Mutating a nanobody against a Pleistophoridae AF-9 homolog

The target is the protein AF-9 homolog from Pleistophoridae, possibly a single domain of it: MKRVEDVNITRSILIGTSATLIKNPTTDNTHTWKFYIKSPTNTPMHYISKAVLTLHETFKEPVRTITHPFILEEKGWGEFNINVKLYFNDLNEKFITFSHFLKLYGENNEDIVVNEKRETIVFRSPSKRLYDMLGDEEMCDDGSDEERIESALRYVLKKYEELP

The starting binder is this nanobody, numbered sequentially rather than by an antibody scheme: QVQLVESGGGLVQAGGSLRLSCAASGSTFIRYFMGWYRQAPGKQRELVAVIYINGATYYADSVEGRSTISSDNAKNTVYLQLSSLKPEDTAVYYCNAIYGSGGGGGTADTYWGQGTQVTVSS

Co-folded model of the target and the binder:
């Protein structure tokens, strides 16, 4: 696999949880919650193949694998850190790891609690395959207006070439 | 095994106040959630107020500004102070507690008290 030497590509993602207080106590749980990964620019993130989440040991099958659209929905009572392994659509690219705190308990009389963080992924000298995949998809995610505009134009032109 | 015992209910005139208590015993697990619920005749049980392990609170709209939930962790007791009581506050009030080991998610042990009657006369 050829690599694109001396190139660093960055991508931003949003990692979050949204938790809602259960007001009708028909279960042993206090909250419903979801974990999500999304693009700040609402792009599909096809360069990510899967995320492997490790929940607290009290969950049945605490190791969970999610794919696009990268959402896990659950119920619970306790706050804990979710360990995340993020895998890419290139078998030669190492996964990255991070931790996300599941916040359930609001501070300002909130019954819906969101904890969302921006994470930056740096691909150093990526494979040619991954480099091409990142260029095709991320028209507005690199933080450069010129690169964003060029990516959007490339995407639009590609779509017009596919029309009859 | 956890036992929850409510007290402090009774008959009170509109505009009056009551302090409900919920004493817990018998747990070796961490209490993540303690709350007060109420059920009027012919109605579903509804949330009144909650206090979380971190001390944060939540109040239903119907009692916000007229109620205070607090805890005395040394006595393993949670209080609900109700003021400016209305006939619509007439209900059986239940305390509820959620316990678990290790601070996790998923399934926990849920406990309910027997209930204490609050009756507000007009």
């Amino acid at each position: 696999m050829k690599r694109v030497e001396d190139v660093n590509i960055t991508r931003s993602i949003l990692i979050g949880t949204s938790a809602t207080l259960i007001k009708n106590p028909t279960t042993d749980n206090t909250h419903t919650w979801k974990f999500y990964i999304k693009s700040p620019t609402n792009t599909p993130m096809h360069y990510i193949s899967k995320a492997v989440l490790t929940l607290h040991e009290t969950f049945k099958e605490p190791v969970r694998t999610i794919t696009h659209p990268f959402i896990l929905e659950e119920k619970g009572w306790g706050e804990f850190n979710i360990n995340v392994k993020l895998y890419f659509n290139d078998l030669n690219e190492k996964f990255i790891t991070f931790s996300h705190f599941l916040k359930l308990y609001g501070e300002n009389n909130e019954d819906i609690v969101v904890n969302e963080k921006r994470e930056t992924i740096v691909f150093r000298s990526p494979s040619k395959r991954l480099y091409d995949m990142l260029g095709d998809e991320e028209m507005c995610d690199d933080g450069s207006d010129e690169e964003r505009i060029e990516s959007a134009l490339r995407y639009v032109l590609k779509k017009y070439e596919e029309l009859p | 095994q956890v036992q929850l015992v409510e007290s402090g209910g009774g008959l009170v005139q509109a505009g009056g106040s009551l302090r409900l208590s919920c004493a817990a015993s018998g747990s070796t697990f961490i209490r993540y959630f303690m709350g007060w619920y109420r059920q009027a005749p012919g109605k579903q049980r509804e949330l009144v107020a909650v206090i979380y392990i971190n001390g944060a609170t939540y109040y239903a709209d119907s009692v916000e500004g007229r109620s205070t939930i607090s805890s005395d962790n040394a006595k393993n007791t949670v209080y609900l102070q109700l003021s400016s009581l209305k006939p619509e506050d007439t209900a059986v009030y239940y305390c509820n507690a959620i316990y678990g080991s290790g601070g996790g998610g998923g399934t926990a042990d849920t406990y309910w008290g027997q209930g204490t009657q609050v009756t507000v006369s007009s």

All structures and binding outcomes here are predictions from modeled complexes, not measurements.

1. What happens when the binder changes from Y to D at position 52, where the CDR2 tyrosine rests against target H31 and Y105? Predicted affinity decreases, and the starting design remains the baseline. The model cannot place the variant reliably, so its contacts are unknown. A short, charged aspartate is probably a poor substitute for a broad ring beside two aromatic target residues.

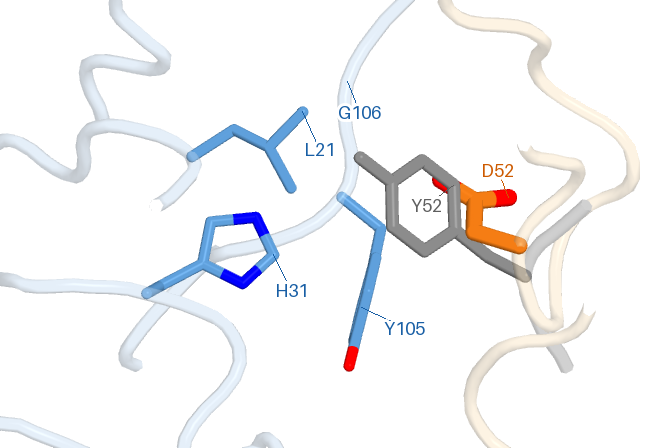
Y to D at position 52 near target H31 and Y105, with the old side chain gray, the new one orange and target residues blue. Dashes in these pictures mark polar contacts in a single prediction; some don't hold up in repeat predictions, and the text doesn't count them.

2. How does the binder fare with Y to P at position 52, G to P at position 100 and G to N at position 106? Its Y52 meets target H31 and Y105, while in CDR3, G100 grazes target W77 and G106 lightly brushes target N29, T58, F59, K75 and W77. Predicted binding is greatly reduced, and no dependable complex emerges. Losing the ring or restricting the backbone could be responsible, but the three effects cannot be separated.

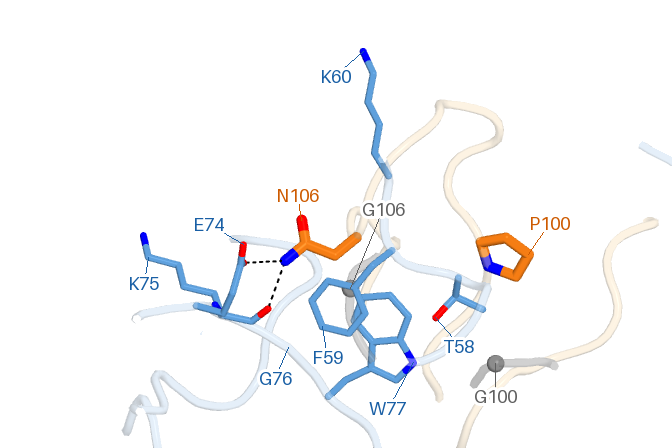
G to N at position 106 and G to P at position 100, with target T58, F59, K75 and W77.

3. What follows from Y to V at position 32, I to L at position 53 and G to R at position 102? In the baseline, CDR1 residue Y32 leans on target W77, binder I53 meets target Y105, and the backbone of binder G102 hydrogen-bonds to target H56. By the model, this variant is much less likely to bind. Its placement is uncertain, though a smaller side chain beside W77 and a bulky charge in the glycine-rich CDR3 are both plausible costs.

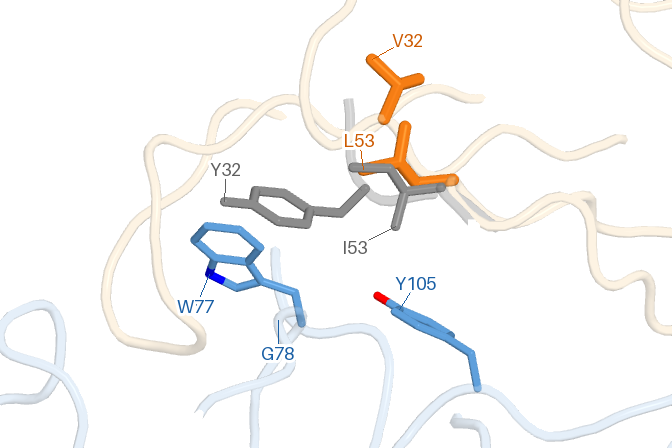
Y to V at position 32 and I to L at position 53, with target W77, G78 and Y105.

4. Binder G104, in CDR3, shares a backbone-to-backbone hydrogen bond with target G78, so what does G to F at position 104 do? Predicted affinity decreases sharply. There is no trustworthy pose to inspect. Glycine lets two backbones approach closely, and a phenyl ring may crowd that approach or change the shape of the loop.

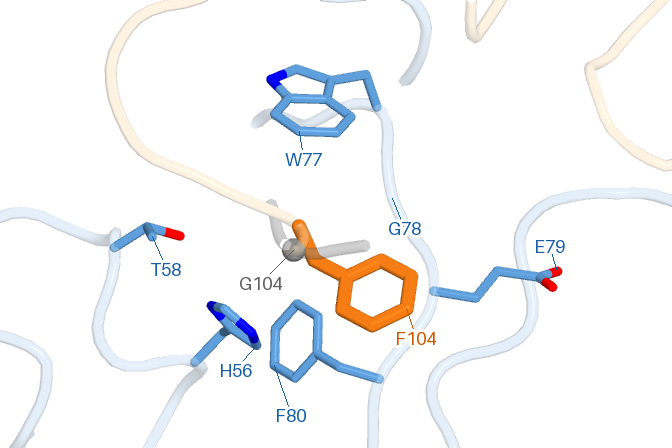
G to F at position 104, among target H56, W77, G78 and F80.

5. What is the effect of N to D at position 54, a CDR2 site lying against target Y105? Predicted binding is reduced, and the model settles on no reliable arrangement. The two side chains are nearly the same size, which suggests that the cost comes from adding a negative charge or losing the amide's ability to donate a hydrogen bond.

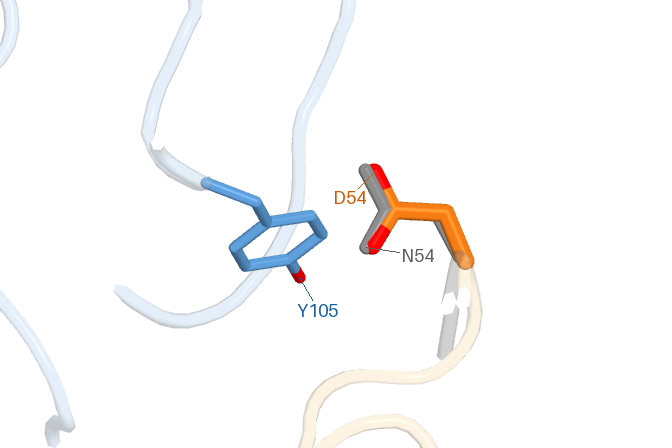
N to D at position 54 beside target Y105, with the variant overlaid on the baseline pose.

6. In CDR1, binder F33 sits against target T30; how does F to P at position 33 turn out? The result is a large decrease in predicted affinity, with the new contacts unresolved. Proline removes both the aromatic surface and a backbone NH, so it may disturb the local fold as well as the contact.

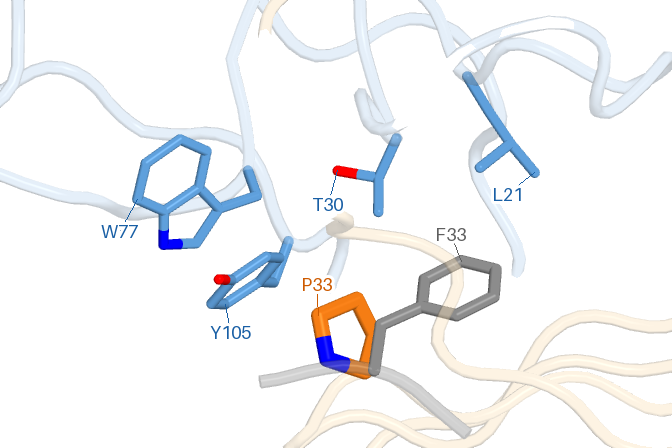
F to P at position 33, overlaid on the baseline pose, with target L21, T30, W77 and Y105.

7. What comes of combining Y to E at position 59, G to R at position 105 and G to L at position 106? The backbones of binder Y59 and G105 hydrogen-bond to target N109 and T58, respectively, and binder G106 skims the target around F59 and W77. The model finds binding far less likely and offers no credible placement. Two large side chains may not fit this part of CDR3, although the new glutamate could also contribute.

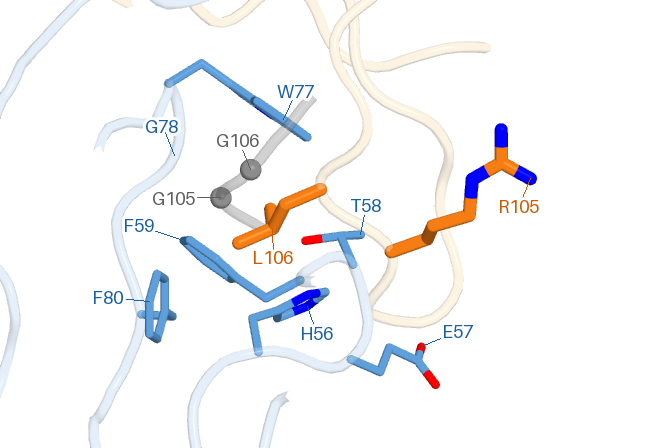
G to L at position 106 and G to R at position 105, overlaid on the baseline pose near target T58, F59 and W77.

8. How does the design respond to Y to R at position 32, A to G at position 56 and A to P at position 108? Binder Y32 and A108 both lie against target W77, while binder A56 just reaches target G106. Predicted affinity increases greatly, and all three mutations enter the baseline. Binder P108 now contacts target D28 as well as W77. Binder R32 only grazes target G78, E79 and Y105, and binder G56 brushes target G106 and E107. In the framework, R45 gains a backbone hydrogen bond to target N24, and L47 meets target L21 and pairs backbones with target K23. Meanwhile, binder G102, G104 and G105 lose their bonds to target H56, G78 and T58. Proline may steady CDR3 while adding contact, but no single mutation can be credited.

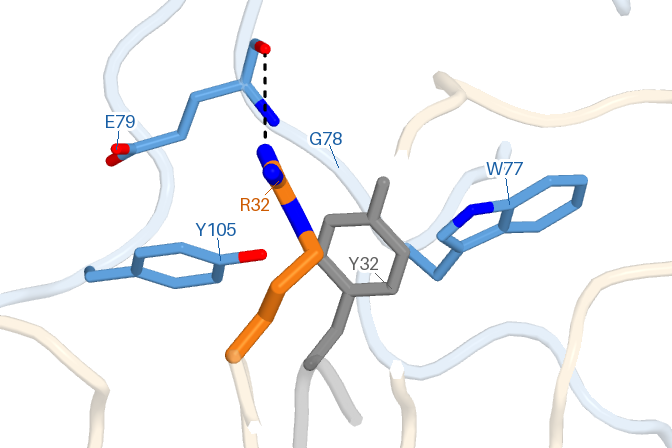
Y to R at position 32, with target W77, G78, E79 and Y105.

9. What does I to K at position 53 do, given that the binder's isoleucine rests on target Y105? Predicted binding is strongly reduced, so the round 8 design stays. The lysine finds no lasting contact, and neighboring binder N54 loses a hydrogen bond to the Y105 backbone. A compact hydrophobic group seems to suit this aromatic surface better than a flexible, charged one.

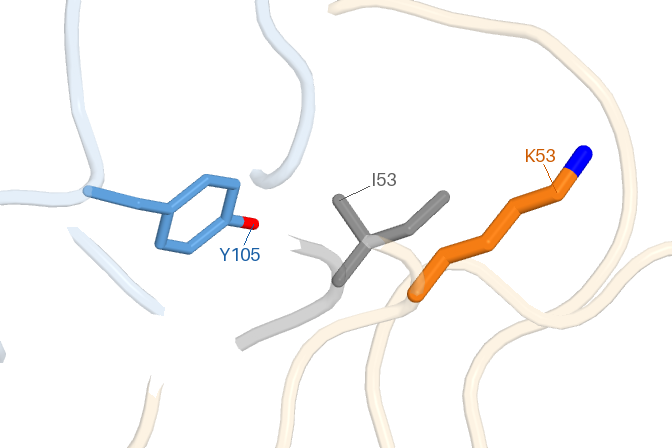
I to K at position 53, beside target Y105.

10. Binder Y58, in CDR2, lies across target L21, K23, N109, E110 and D111; what results from Y to F at position 58? Predicted binding is essentially unchanged, and the baseline keeps tyrosine. Phenylalanine reaches the same target residues, suggesting that the ring supplies most of what this position contributes.

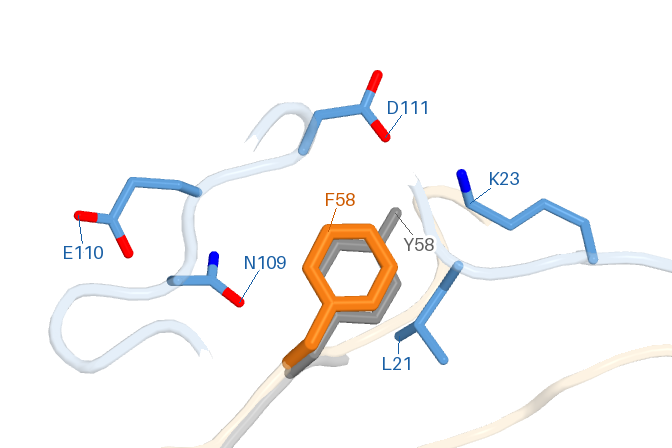
Y to F at position 58, with target L21, K23, N109, E110 and D111.

11. What about Y to F at position 52, where the binder's tyrosine touches target H31 and Y105 and also hydrogen-bonds to H31? Predicted affinity stays about level, and the mutation is not kept. Phenylalanine preserves both packing contacts without the hydrogen bond, while binder Y58 slips away from target D111. Together with round 1, this suggests that the ring matters more than its hydroxyl.

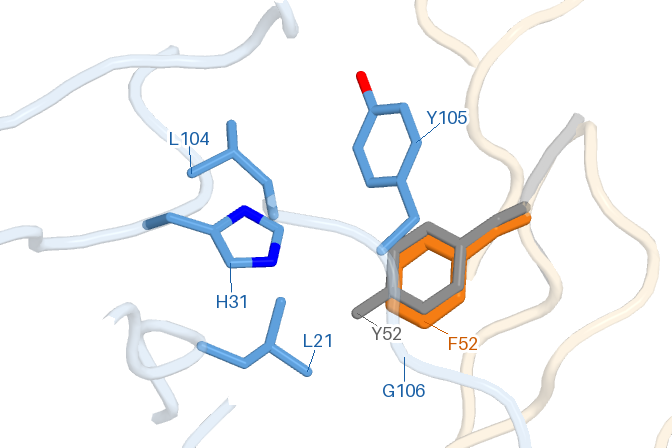
Y to F at position 52, with target L21, H31 and Y105.

12. With binder F33 now nestled against target L21, T30 and H31, how does F to M at position 33 fare? Predicted binding is improved, making this variant the baseline. Methionine keeps the L21 and T30 contacts but gives up H31. Binder R32 settles against target W77, binder R45 meets target P25, and the backbone of binder G103 bonds to target H56, while the framework contacts gained in round 8 disappear. A flexible hydrophobic side chain may allow the surrounding interface to seat more comfortably.

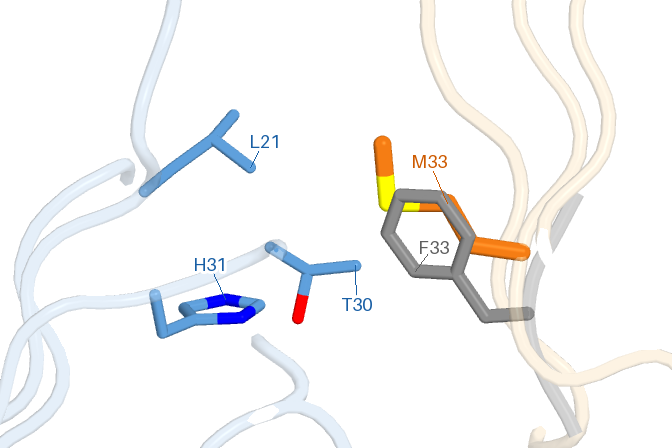
F to M at position 33, with target L21, T30 and H31.

13. What happens with M to Y at position 33, Y to L at position 52 and T to E at position 107? Binder M33 touches target L21 and T30, binder Y52 meets target H31 and Y105, and CDR3 residue T107 adjoins target D28. Predicted affinity decreases steeply, and the complex cannot be modeled with confidence. Glutamate could repel D28, but restoring a rigid ring at 33 or removing one at 52 could matter as much.

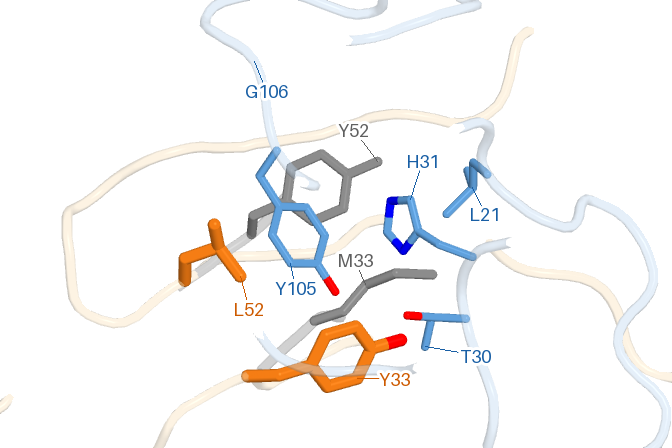
Y to L at position 52 and M to Y at position 33, with target L21, T30, H31 and Y105.

14. How does Y to F at position 58 behave in the baseline carrying M33? Here binder Y58 hydrogen-bonds to target K23, besides lying against target L21, K23, N109, E110 and D111. By the model, the variant is about as likely to bind, so tyrosine stays. Phenylalanine gives up the hydrogen bond and the D111 contact but holds the rest, again pointing to the ring as the useful part.

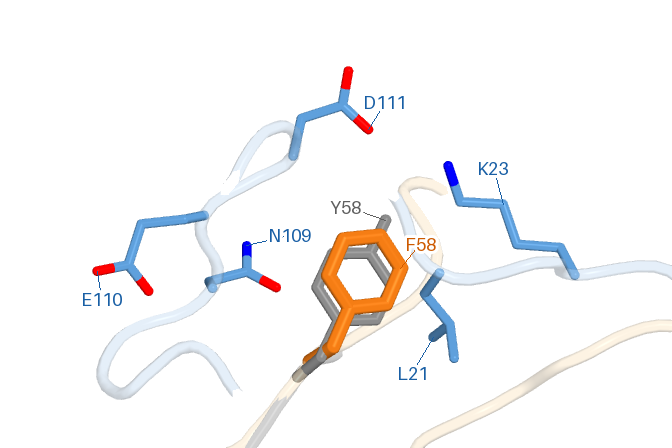
Y to F at position 58, near target L21, K23 and N109 through D111.

15. The backbone of CDR3 residue G103 hydrogen-bonds to target H56, so what follows from G to P at position 103? Predicted binding is reduced. Proline touches target H56, G78 and F80 and forms a backbone-to-backbone bond with G78, but the H56 bond goes, as does the one from binder G104 to target W77. The added surface apparently does not make up for the altered hydrogen bonding and stiffer loop.

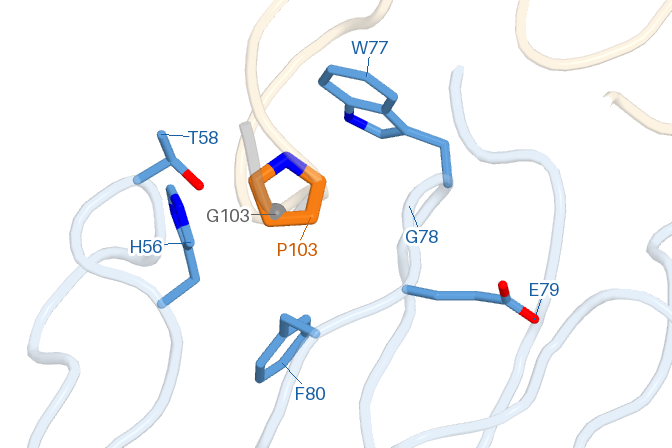
G to P at position 103, among target H56, W77, G78 and F80.

16. What is the effect of G to A at position 105, where the binder's backbone hydrogen-bonds to target T58? The design becomes much less likely to bind, according to the model. Alanine contacts target F59 in place of that bond. Binder R32 gains target Y105, but binder M33, R45 and G103 lose their links to target L21, P25 and H56, respectively. Even a methyl group seems enough to shift this loop and unsettle distant contacts.

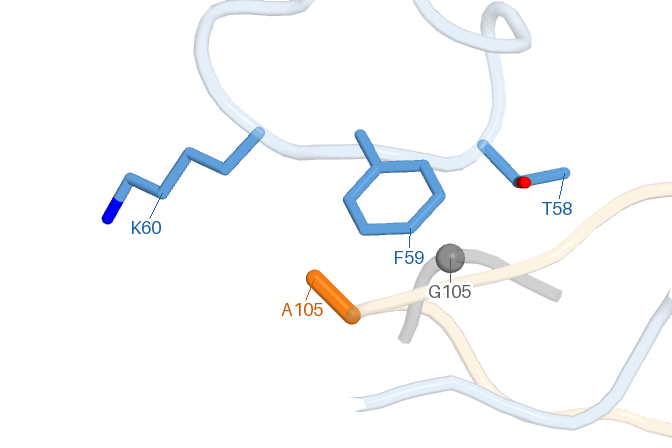
G to A at position 105, with target T58, F59 and K60.

17. Binder P108, in CDR3, sits against target D28 and W77; what does P to I at position 108 bring? Predicted affinity decreases. Isoleucine keeps both contacts and adds target T27, and the bond from binder G104 to W77 switches to that residue's backbone. However, binder M33 parts from target L21, and binder R45 from target P25. Proline's hold on the loop shape may be worth more than extra hydrophobic reach.

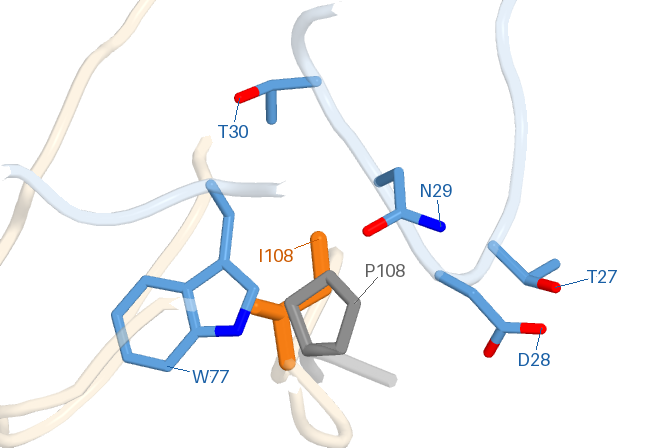
P to I at position 108, with target T27, D28 and W77.

18. How do R to T at position 32, G to L at position 100 and G to S at position 103 work together? Binder R32 rests on target W77, which binder G100 only grazes, and the binder's G103 backbone bonds to target H56. Predicted binding is greatly reduced, leaving the baseline in place. Binder L100 now lies against W77, but T32 merely brushes target Y105, S103 has no stable partner, and T107 loses target D28. The leucine contact seems not to offset these losses, though the responsible mutation cannot be singled out.

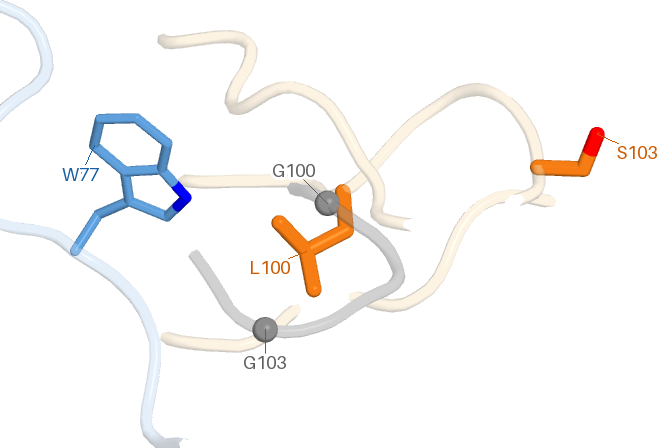
G to S at position 103 and G to L at position 100 near target W77, with the baseline binder overlaid on the variant's pose.

The best design comes from round 12, with predicted binding greatly improved over the start and a confidently modeled interface. It carries Y to R at position 32, F to M at position 33, A to G at position 56 and A to P at position 108.

Its sequence is: QVQLVESGGGLVQAGGSLRLSCAASGSTFIRRMMGWYRQAPGKQRELVAVIYINGGTYYADSVEGRSTISSDNAKNTVYLQLSSLKPEDTAVYYCNAIYGSGGGGGTPDTYWGQGTQVTVSS

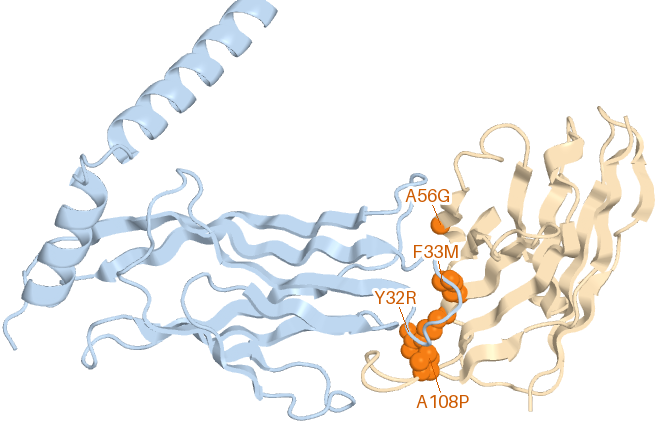
The whole final complex, with the target pale blue, the binder pale orange and side chains that differ from the start as orange spheres.

Against this target, the predictions favor aromatic and hydrophobic side chains in CDR2. A ring at binder position 52 meets target H31 and Y105, and another at 58 spans target L21, K23 and the N109 to D111 loop. Tyrosine and phenylalanine serve about equally at either site. Beside target Y105, binder I53 and N54 are preferred, and the charged replacements tried at 52, 53 and 54 all lower predicted affinity. Binder T57, Y59 and E64 add hydrogen bonds to target N109.

In CDR1, the model favors a flexible, hydrophobic methionine at 33 against target L21 and T30, ahead of phenylalanine or proline. Target W77 is met by binder R32 and P108. Proline outperforms isoleucine at 108, whereas the separate value of binder R32 and G56 is untested. Framework residues Y37, R45 and W112 complete the interface around target P25.

In CDR3, the predictions favor keeping glycines at 103 through 106, whose backbones hydrogen-bond to target H56, T58 and W77. Every variant that replaces one of them has lower predicted affinity, so side chains are best avoided in this stretch, even when they add contacts.